A nanobody against a DUF5615 family PIN-like protein

A leucine in a helix lies amid charged side chains on the DUF5615 family PIN-like protein from Hyphomicrobiales. With a few nonpolar neighbours, it forms a greasy patch bordered by arginines and acids, and this is the site addressed here by a 112-residue nanobody.

Target sequence, possibly one domain of the protein: MRFLVDAQLPTAVARWISSRGHDAVHVSDLHLQDASDSVIWDLALRESAVIVSKDQDFADRRSRVKMGPQVVWIRIRNSRKAALLARLAEIFTEVEESLLAGETIITAR

Starting nanobody: EVQLVESGGGLVQAGGSLRLSCVASGISSFGSIAAWYRQPPGNERDWVATIWSEEPWYADSVKGRFTVSRDNAKNTLYLQMNSLEPEDTATYYCWDGGHDIWGQGTLVTVSS

A model of the two together, with the target as the first chain:
């Protein structure tokens, strides 16, 4: 699967997702760290990529439309990079399954 | 052992061209995202170009002059550099974003 990781998450999240055999990029890899949410949304549509973000705005936007990229909304609390990755490792199989089932918004806690 | 090896650097006159290559070994393929960076003498490493699958992005300073491309069958990333300027003088580094690994660099010197 393709993933586009938003600027508020560490680049290590994209590297970790790629290490699981996916195609993950961080917006800074494309030098889009200052781009608007609309630019990121349109890119995700064009590339058939799942948006991964801590920001509720992508999930809210997805909920208001019938067509759009799938969104993984990261709601893991204030944690160091290593703790964030460890929690993702615990739950990401379920995230992958939900995405394959066609769920449009996946909340990762 | 996973390694990226850049080649094709050298001395070239302003207005000239070079093609850099970056060959990946120890992995079956480059990651879908890969990039070129450069470090001018005495300066910080700067972004040059990124390719995601087959779609390229360029720094403004090289747009229209440089082309990034890939050959997945050869596990190779390329940077075609045309209309070279003295300001392009740098060590050029290859990055595989899928595996988060860097090459050791190849020096490009552009003389006026």
């Amino acid at each position: 699967m393709r993933f586009l990781v938003d600027a508020q998450l560490p680049t290590a999240v994209a590297r970790w997702i790629s290490s699981r055999g996916h195609d993950a990029v961080h917006v800074s890899d494309l030098h889009l760290q200052d781009a608007s949410d609309s630019v990121i949304w349109d890119l995700a549509l064009r590339e058939s990529a799942v948006i991964v973000s801590k920001d509720q705005d992508f999930a809210d936007r997805r909920s208001r439309v019938k067509m759009g990229p799938q969104v993984v909304w990261i709601r893991i609390r204030n944690s160091r990079k290593a703790a964030l990755l460890a929690r993702l490792a615990e739950i990401f199989t379920e995230v992958e399954e939900s995405l394959l089932a066609g769920e449009t918004i996946i909340t990762a806690r | 052992e996973v390694q990226l090896v850049e080649s094709g650097g050298g001395l070239v006159q302003a207005g000239g061209s070079l093609r850099l290559s970056c060959v990946a070994s120890g992995i079956s393929s480059f990651g879908s995202i890969a990039a070129w960076y450069r470090q001018p003498p005495g300066n910080e490493r700067d972004w040059v170009a990124t390719i995601w699958s087959e779609e390229p992005w360029y720094a403004d300073s090289v747009k229209g002059r440089f082309t990034v491309s890939r050959d997945n069958a050869k596990n190779t990333l390329y940077l075609q550099m045309n209309s070279l300027e003295p300001e392009d003088t740098a060590t050029y580094y290859c990055w595989d974003g899928g595996h988060d690994i860097w090459g050791q660099g190849t020096l490009v010197t552009v003389s006026s």

Numbering runs sequentially along each chain, without an antibody scheme. Every structure described, and every gain, loss or lack of change, is a computational estimate rather than a measurement.

The leucine is the target's L30. At the start, the nanobody covers it with W52 and W57 of CDR2, and W52 also reaches the target's R2, D23, V25, L43 and E47. CDR1 meets D23, V25 and D29, CDR3 meets R15 and D29, and framework W47 lies against the target's H31. Mutations are always in the nanobody, and each trial starts from the best design so far.

Trial 1. W57M replaces the CDR2 tryptophan that rests on the target's L30 and L43. The modelled interaction gets much weaker. Methionine keeps L30 but loses L43. Although the nanobody's Y37 gains contact with H31, its T50 loses a hydrogen bond to the D29 backbone, suggesting that the slimmer side chain lets the interface shift.

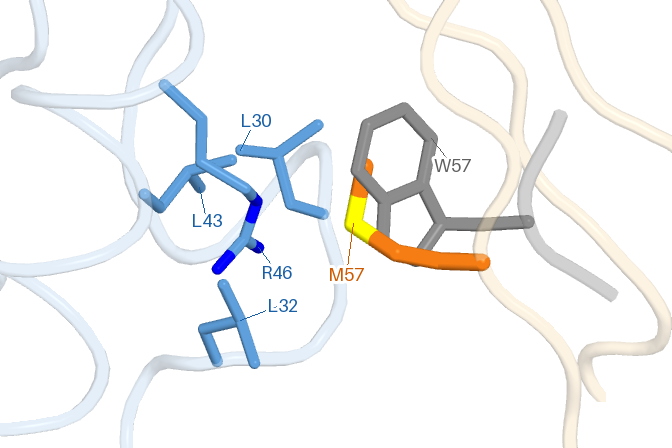
W57M beside target L30, L32, L43 and R46, with the old side chain gray, the new one orange and the target's residues blue. Each close-up shows one of several predicted models, with close polar atoms joined by dashes; the text follows the consensus of the predictions, so the two can differ.

Trial 2. S32H, I33L and E55I come together. In CDR1, S32 hydrogen-bonds to the target's D23 and I33 touches V25 and D29; in CDR2, E55 forms a salt bridge with R46. The variant ranks far worse. It has no reliable modelled placement, so lost polar bonds and altered shape cannot be told apart as causes.

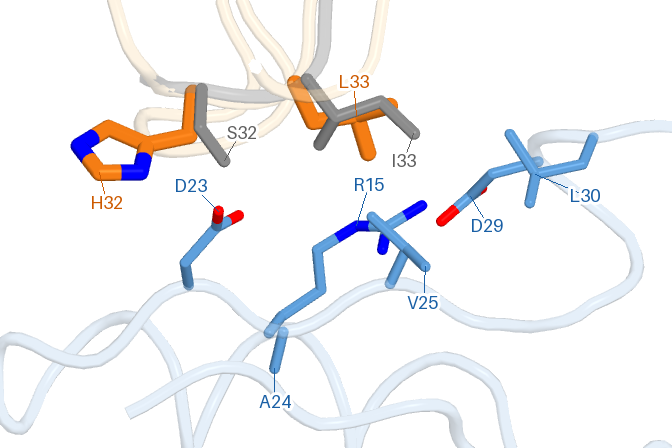
I33L and S32H with target R15, D23, A24, V25, D29 and L30.

Trial 3. I33V removes one carbon from the side chain touching the target's V25 and D29. This is predicted to be beneficial and is carried forward. Valine keeps V25, while the nanobody's T50 takes up packing against D29. The gain comes despite a lost salt bridge from its D100 to R15, perhaps because the smaller residue allows closer seating.

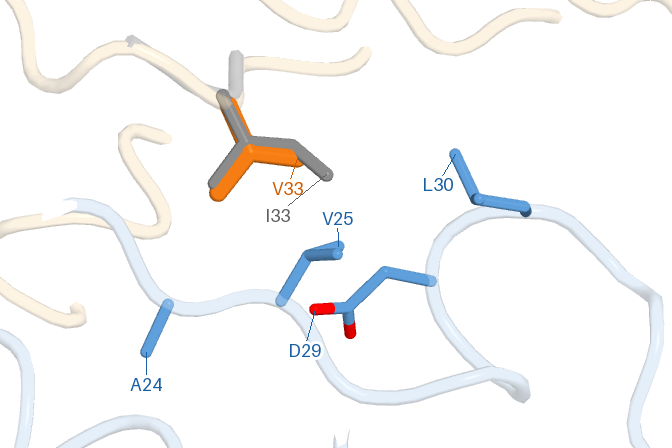
I33V with target A24, V25, D29 and L30.

Trial 4. W57V shrinks the tryptophan over the target's L30 and L43, and G97K lengthens a CDR3 residue that only grazes R15. The pair is inferior by the score. V57 meets L32 instead, and W52 reaches the target's F3 and L4, but T50 and S53 lose hydrogen bonds. K97 lies against D29, with possible repulsion from R15. Their separate effects are unresolved.

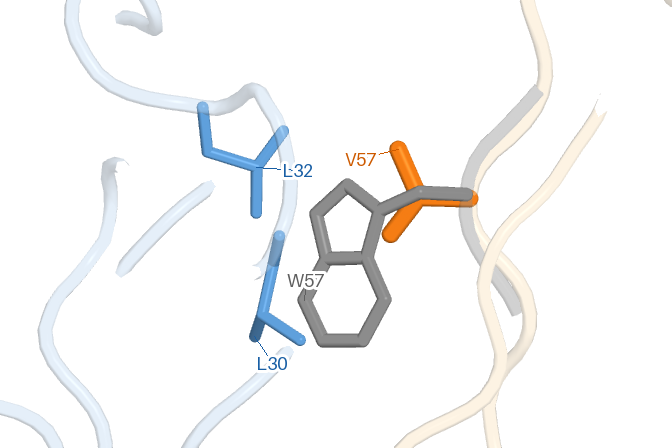
W57V near target L30 and L32, with the old binder laid onto the new pose.

Trial 5. S32G, S53R and D100H alter residues that respectively hydrogen-bond to the target's D23, hydrogen-bond to R2 and lie against R15. The variant is predicted to bind more weakly. H100 retains its contact, but glycine cannot supply the serine's bond, and R53 brings positive charge up to R2. Either of those changes could be costly.

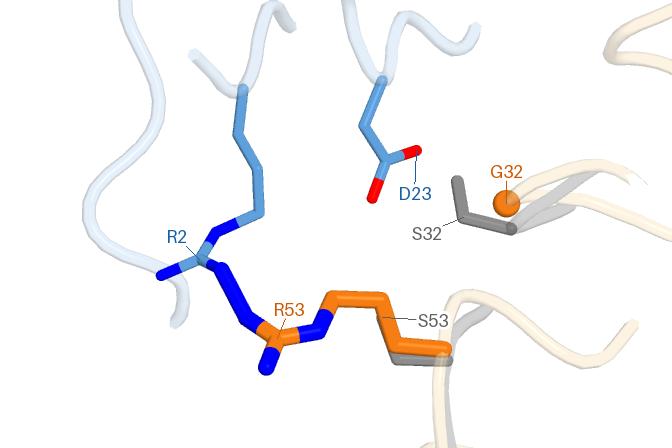
S53R and S32G with target R2 and D23.

Trial 6. E55S removes a charge that is attracted to the target's R46 but sits close to the like-charged E47. The design ranks worse. Serine hydrogen-bonds to E47, which in this setting apparently does not repay the lost salt bridge and the loss of T50's packing on D29.

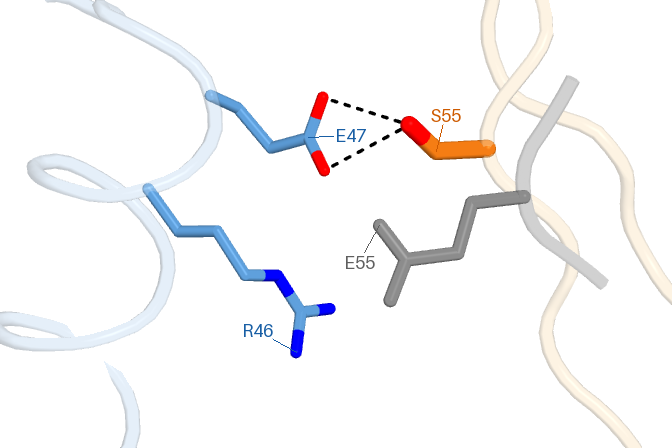
E55S with target R46 and E47.

Trial 7. G97K is now tested alone, at the glycine that skims the target's R15. It is predicted to be strongly deleterious, and the complex cannot be modelled with confidence. Repulsion from R15 or reduced loop freedom might be responsible in this design, but no contacts are available to check.

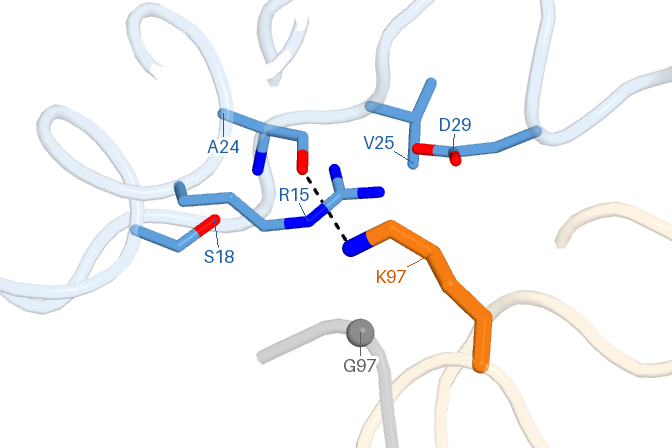
G97K with target R15, S18, A24, V25 and D29.

Trial 8. E54G, at a CDR2 position with no lasting target contact, accompanies E55S, at the salt bridge to the target's R46. The modelled interaction gets weaker. S55 again bonds to E47 and G54 finds no partner, so the glycine appears to offer no remedy for the loss seen in trial 6.

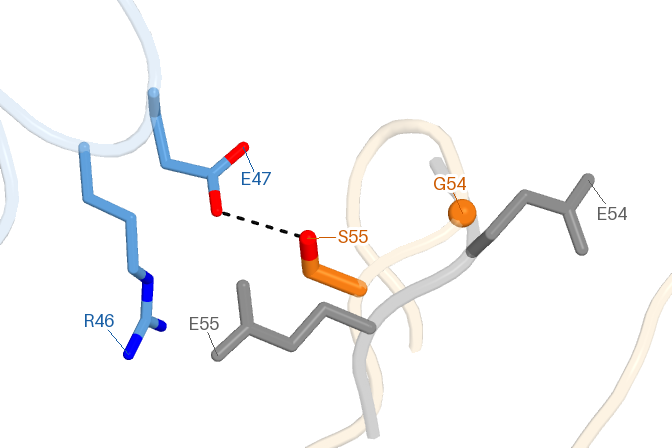
E55S and E54G with target R46 and E47.

Trial 9. S28G in CDR1 and E54G in CDR2 replace residues that have no steady hold on the target. The result is far inferior by the score, with no dependable binding geometry. Contacts do not explain this, though two added glycines may leave the loops too flexible.

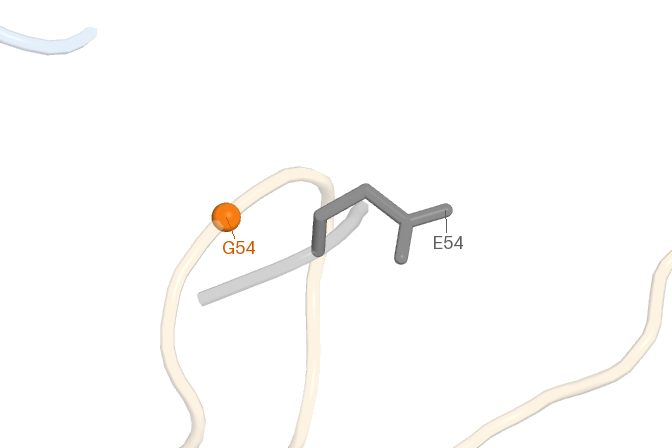
E54G, with the variant laid onto the earlier design's pose and no target residue close enough to draw.

Trial 10. S32Q changes the serine bonded to the target's D23, while G97K and D100N change the CDR3 residues beside R15. The combination ranks much worse, and its placement is uncertain. It makes CDR3 more positive near an arginine, but since G97K alone fares similarly, little is learned about the other mutations.

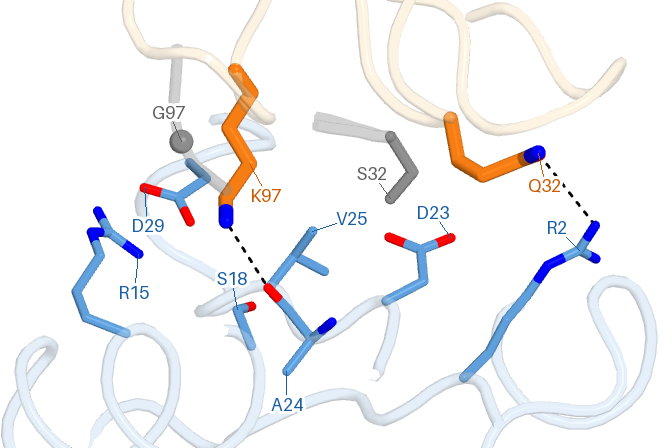
G97K and S32Q with target R2, R15, S18, D23, A24, V25 and D29.

Trial 11. T50H, W52E and E55D rework CDR2, where T50 bonds to the target's D29 backbone, W52 spans the nonpolar patch and E55 pairs with R46. Predicted binding is far weaker, and no credible pose emerges. Replacing a broad ring with an acid beside leucines and E47 is the likeliest cause, though it is not isolated.

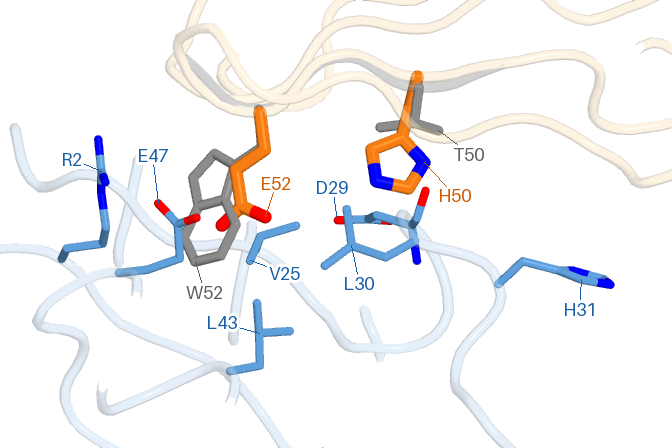
W52E and T50H with target R2, V25, D29, L30, H31, L43 and E47, the variant laid onto the earlier design's pose.

Trial 12. S29Q changes a CDR1 residue with no steady contact, E55S removes the salt bridge to the target's R46, and W57V replaces the ring on L30 and L43. The modelled interaction gets much stronger, and all three are kept. S55 hydrogen-bonds to R46 and E47, with a further backbone bond to E47. V57 meets L32, V33 reaches L30, and W52 extends to the target's F3 and L4, while Q29 stays unengaged. E55S and W57V each featured in earlier losses, so they may cooperate, the smaller valine letting serine settle against the helix. A contribution from S29Q cannot be excluded.

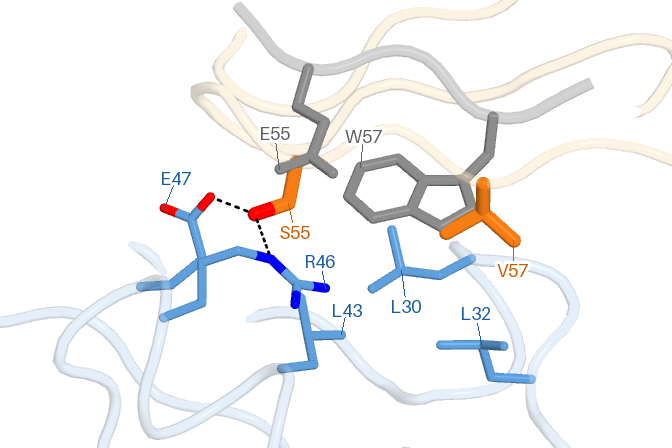
E55S and W57V with target L30, L32, L43, R46 and E47.

Trial 13. S55Y puts an aromatic ring in place of the serine bonded to the target's R46 and E47. The variant ranks far worse. Tyrosine touches L43 but loses those bonds, and the nanobody's V33 and T50 leave L30. Its bulk probably pushes the loop out of its close fit.

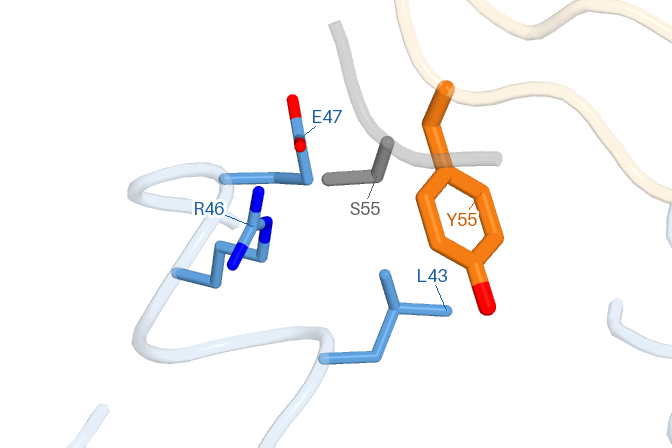
S55Y with target L43, R46 and E47.

Trial 14. V57G deletes the side chain resting on the target's L32. The mutation is predicted to be highly deleterious. Glycine makes no lasting contact, which suggests that some nonpolar bulk is needed here, for packing or to steady the backbone.

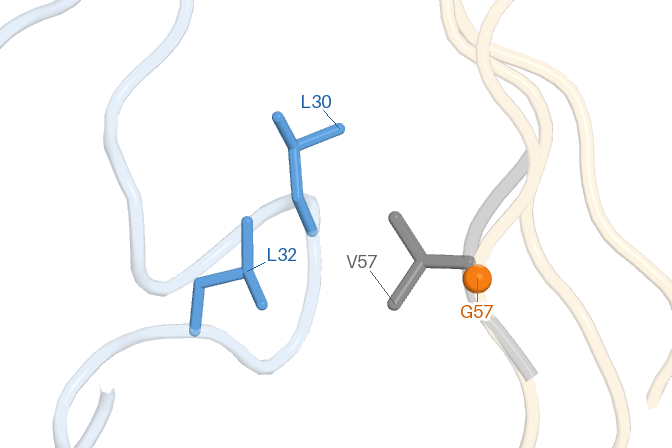
V57G with target L30 and L32.

Trial 15. V57L adds a carbon to the same residue beside the target's L32. This design is inferior by the score. Leucine touches both L30 and L32, and the nanobody's Y37 gains H31, so the added contacts do not explain the decline. Valine's compact, branched shape may simply suit the loop better.

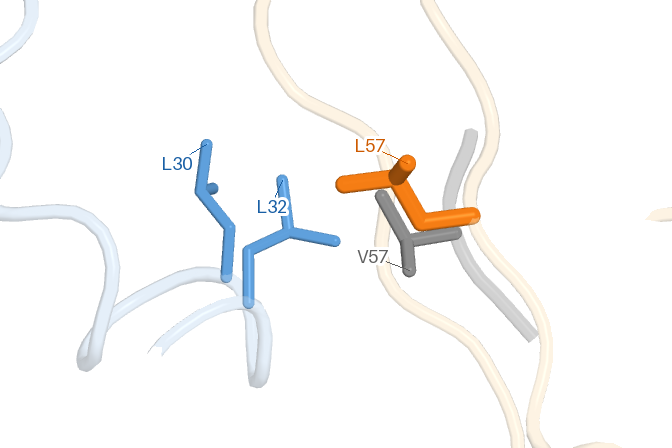
V57L with target L30 and L32.

Trial 16. S55G strips away the hydroxyl-bearing side chain that engages the target's R46 and E47. The variant is predicted to bind much more weakly and has no well-defined pose. Taken with S55Y, this implies that the position needs hydrogen-bonding ability as well as small size.

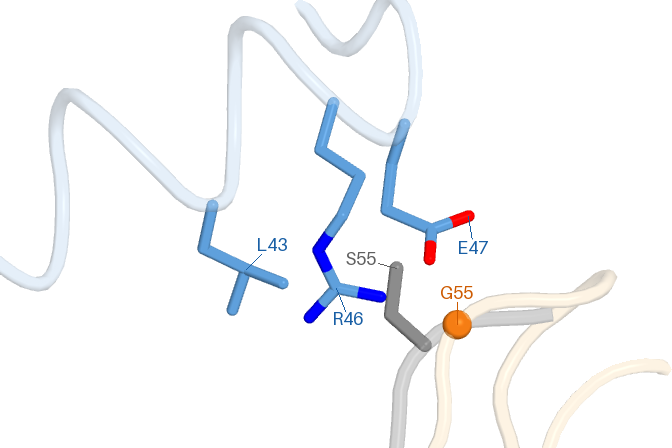
S55G with target L43, R46 and E47.

Trial 17. S53F replaces a CDR2 serine that now hydrogen-bonds to the target's E47, and G97K replaces a glycine that now has no steady contact. The pair is superior by the score, and both are retained. F53 lies against R2 and D23, taking over the R2 contact from W52; an aromatic face is well suited to arginine's flat, charged group. K97 touches D29 but remains near R15. Its earlier losses make phenylalanine the more plausible source of the gain, although lysine may fit this altered interface better.

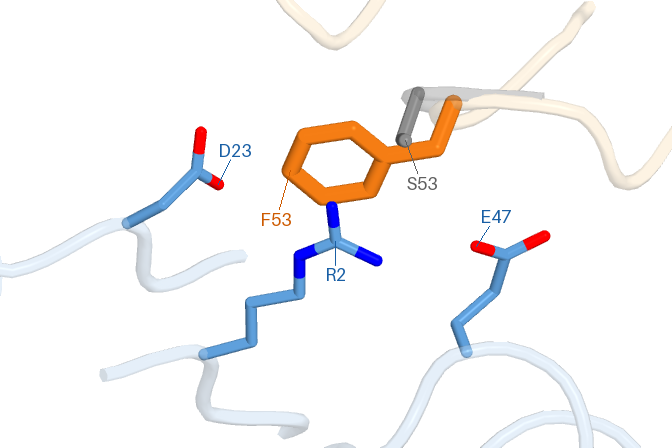
S53F with target R2, D23 and E47.

Trial 18. F53I exchanges the ring on the target's R2 and D23 for a branched chain, and S55E returns an acid to the position bonded to R46 and E47. The modelled interaction gets far weaker. I53 touches R2 and E47 but leaves D23. E55 regains the R46 salt bridge while pressing against the like-charged E47. Lost aromatic packing and charge repulsion could both contribute.

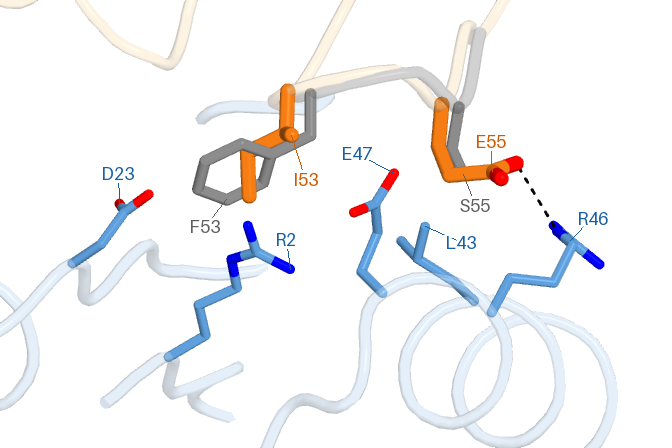
S55E and F53I with target R2, D23, L43, R46 and E47.

The best design overall is that of trial 17, carrying S29Q, I33V, S53F, E55S, W57V and G97K. It ranks far better than the start, and its interface is predicted with confidence.

Final nanobody: EVQLVESGGGLVQAGGSLRLSCVASGISQFGSVAAWYRQPPGNERDWVATIWFESPVYADSVKGRFTVSRDNAKNTLYLQMNSLEPEDTATYYCWDKGHDIWGQGTLVTVSS

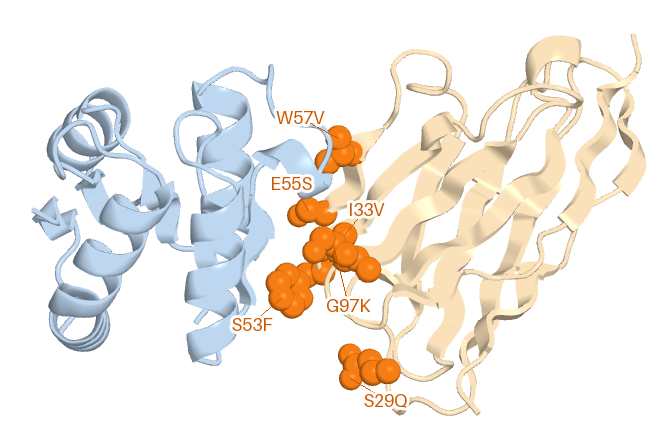
The whole final complex, with the target pale blue, the binder pale orange and side chains that differ from the start as orange spheres.

For this target, the predictions favor an interface carried by CDR2. The nanobody's W52 supplies a broad ring across the target's L4, V25, L30, L43, E47 and A49. Compact side chains surround it, with V33 and T50 on L30 and V57 on L32, while framework W47 covers H31. At the charged rim, the models favor a small hydrogen-bonding residue at 55 for R46 and E47, provided it comes with the other changes of trial 12. They also retain S32 for D23 and support, less directly, an aromatic residue at 53 against R2.

The predictions discourage glycine or a bulky ring at 55, glycine or leucine in place of V57, and combinations that add loop glycines or put an acid at 52. Positive charge facing the target's R2 or R15 calls for caution, with K97 appearing in a gain only alongside F53. Above all, they favor judging neighbouring positions together, since a side chain that ranks worse in one setting can belong to the best design in another.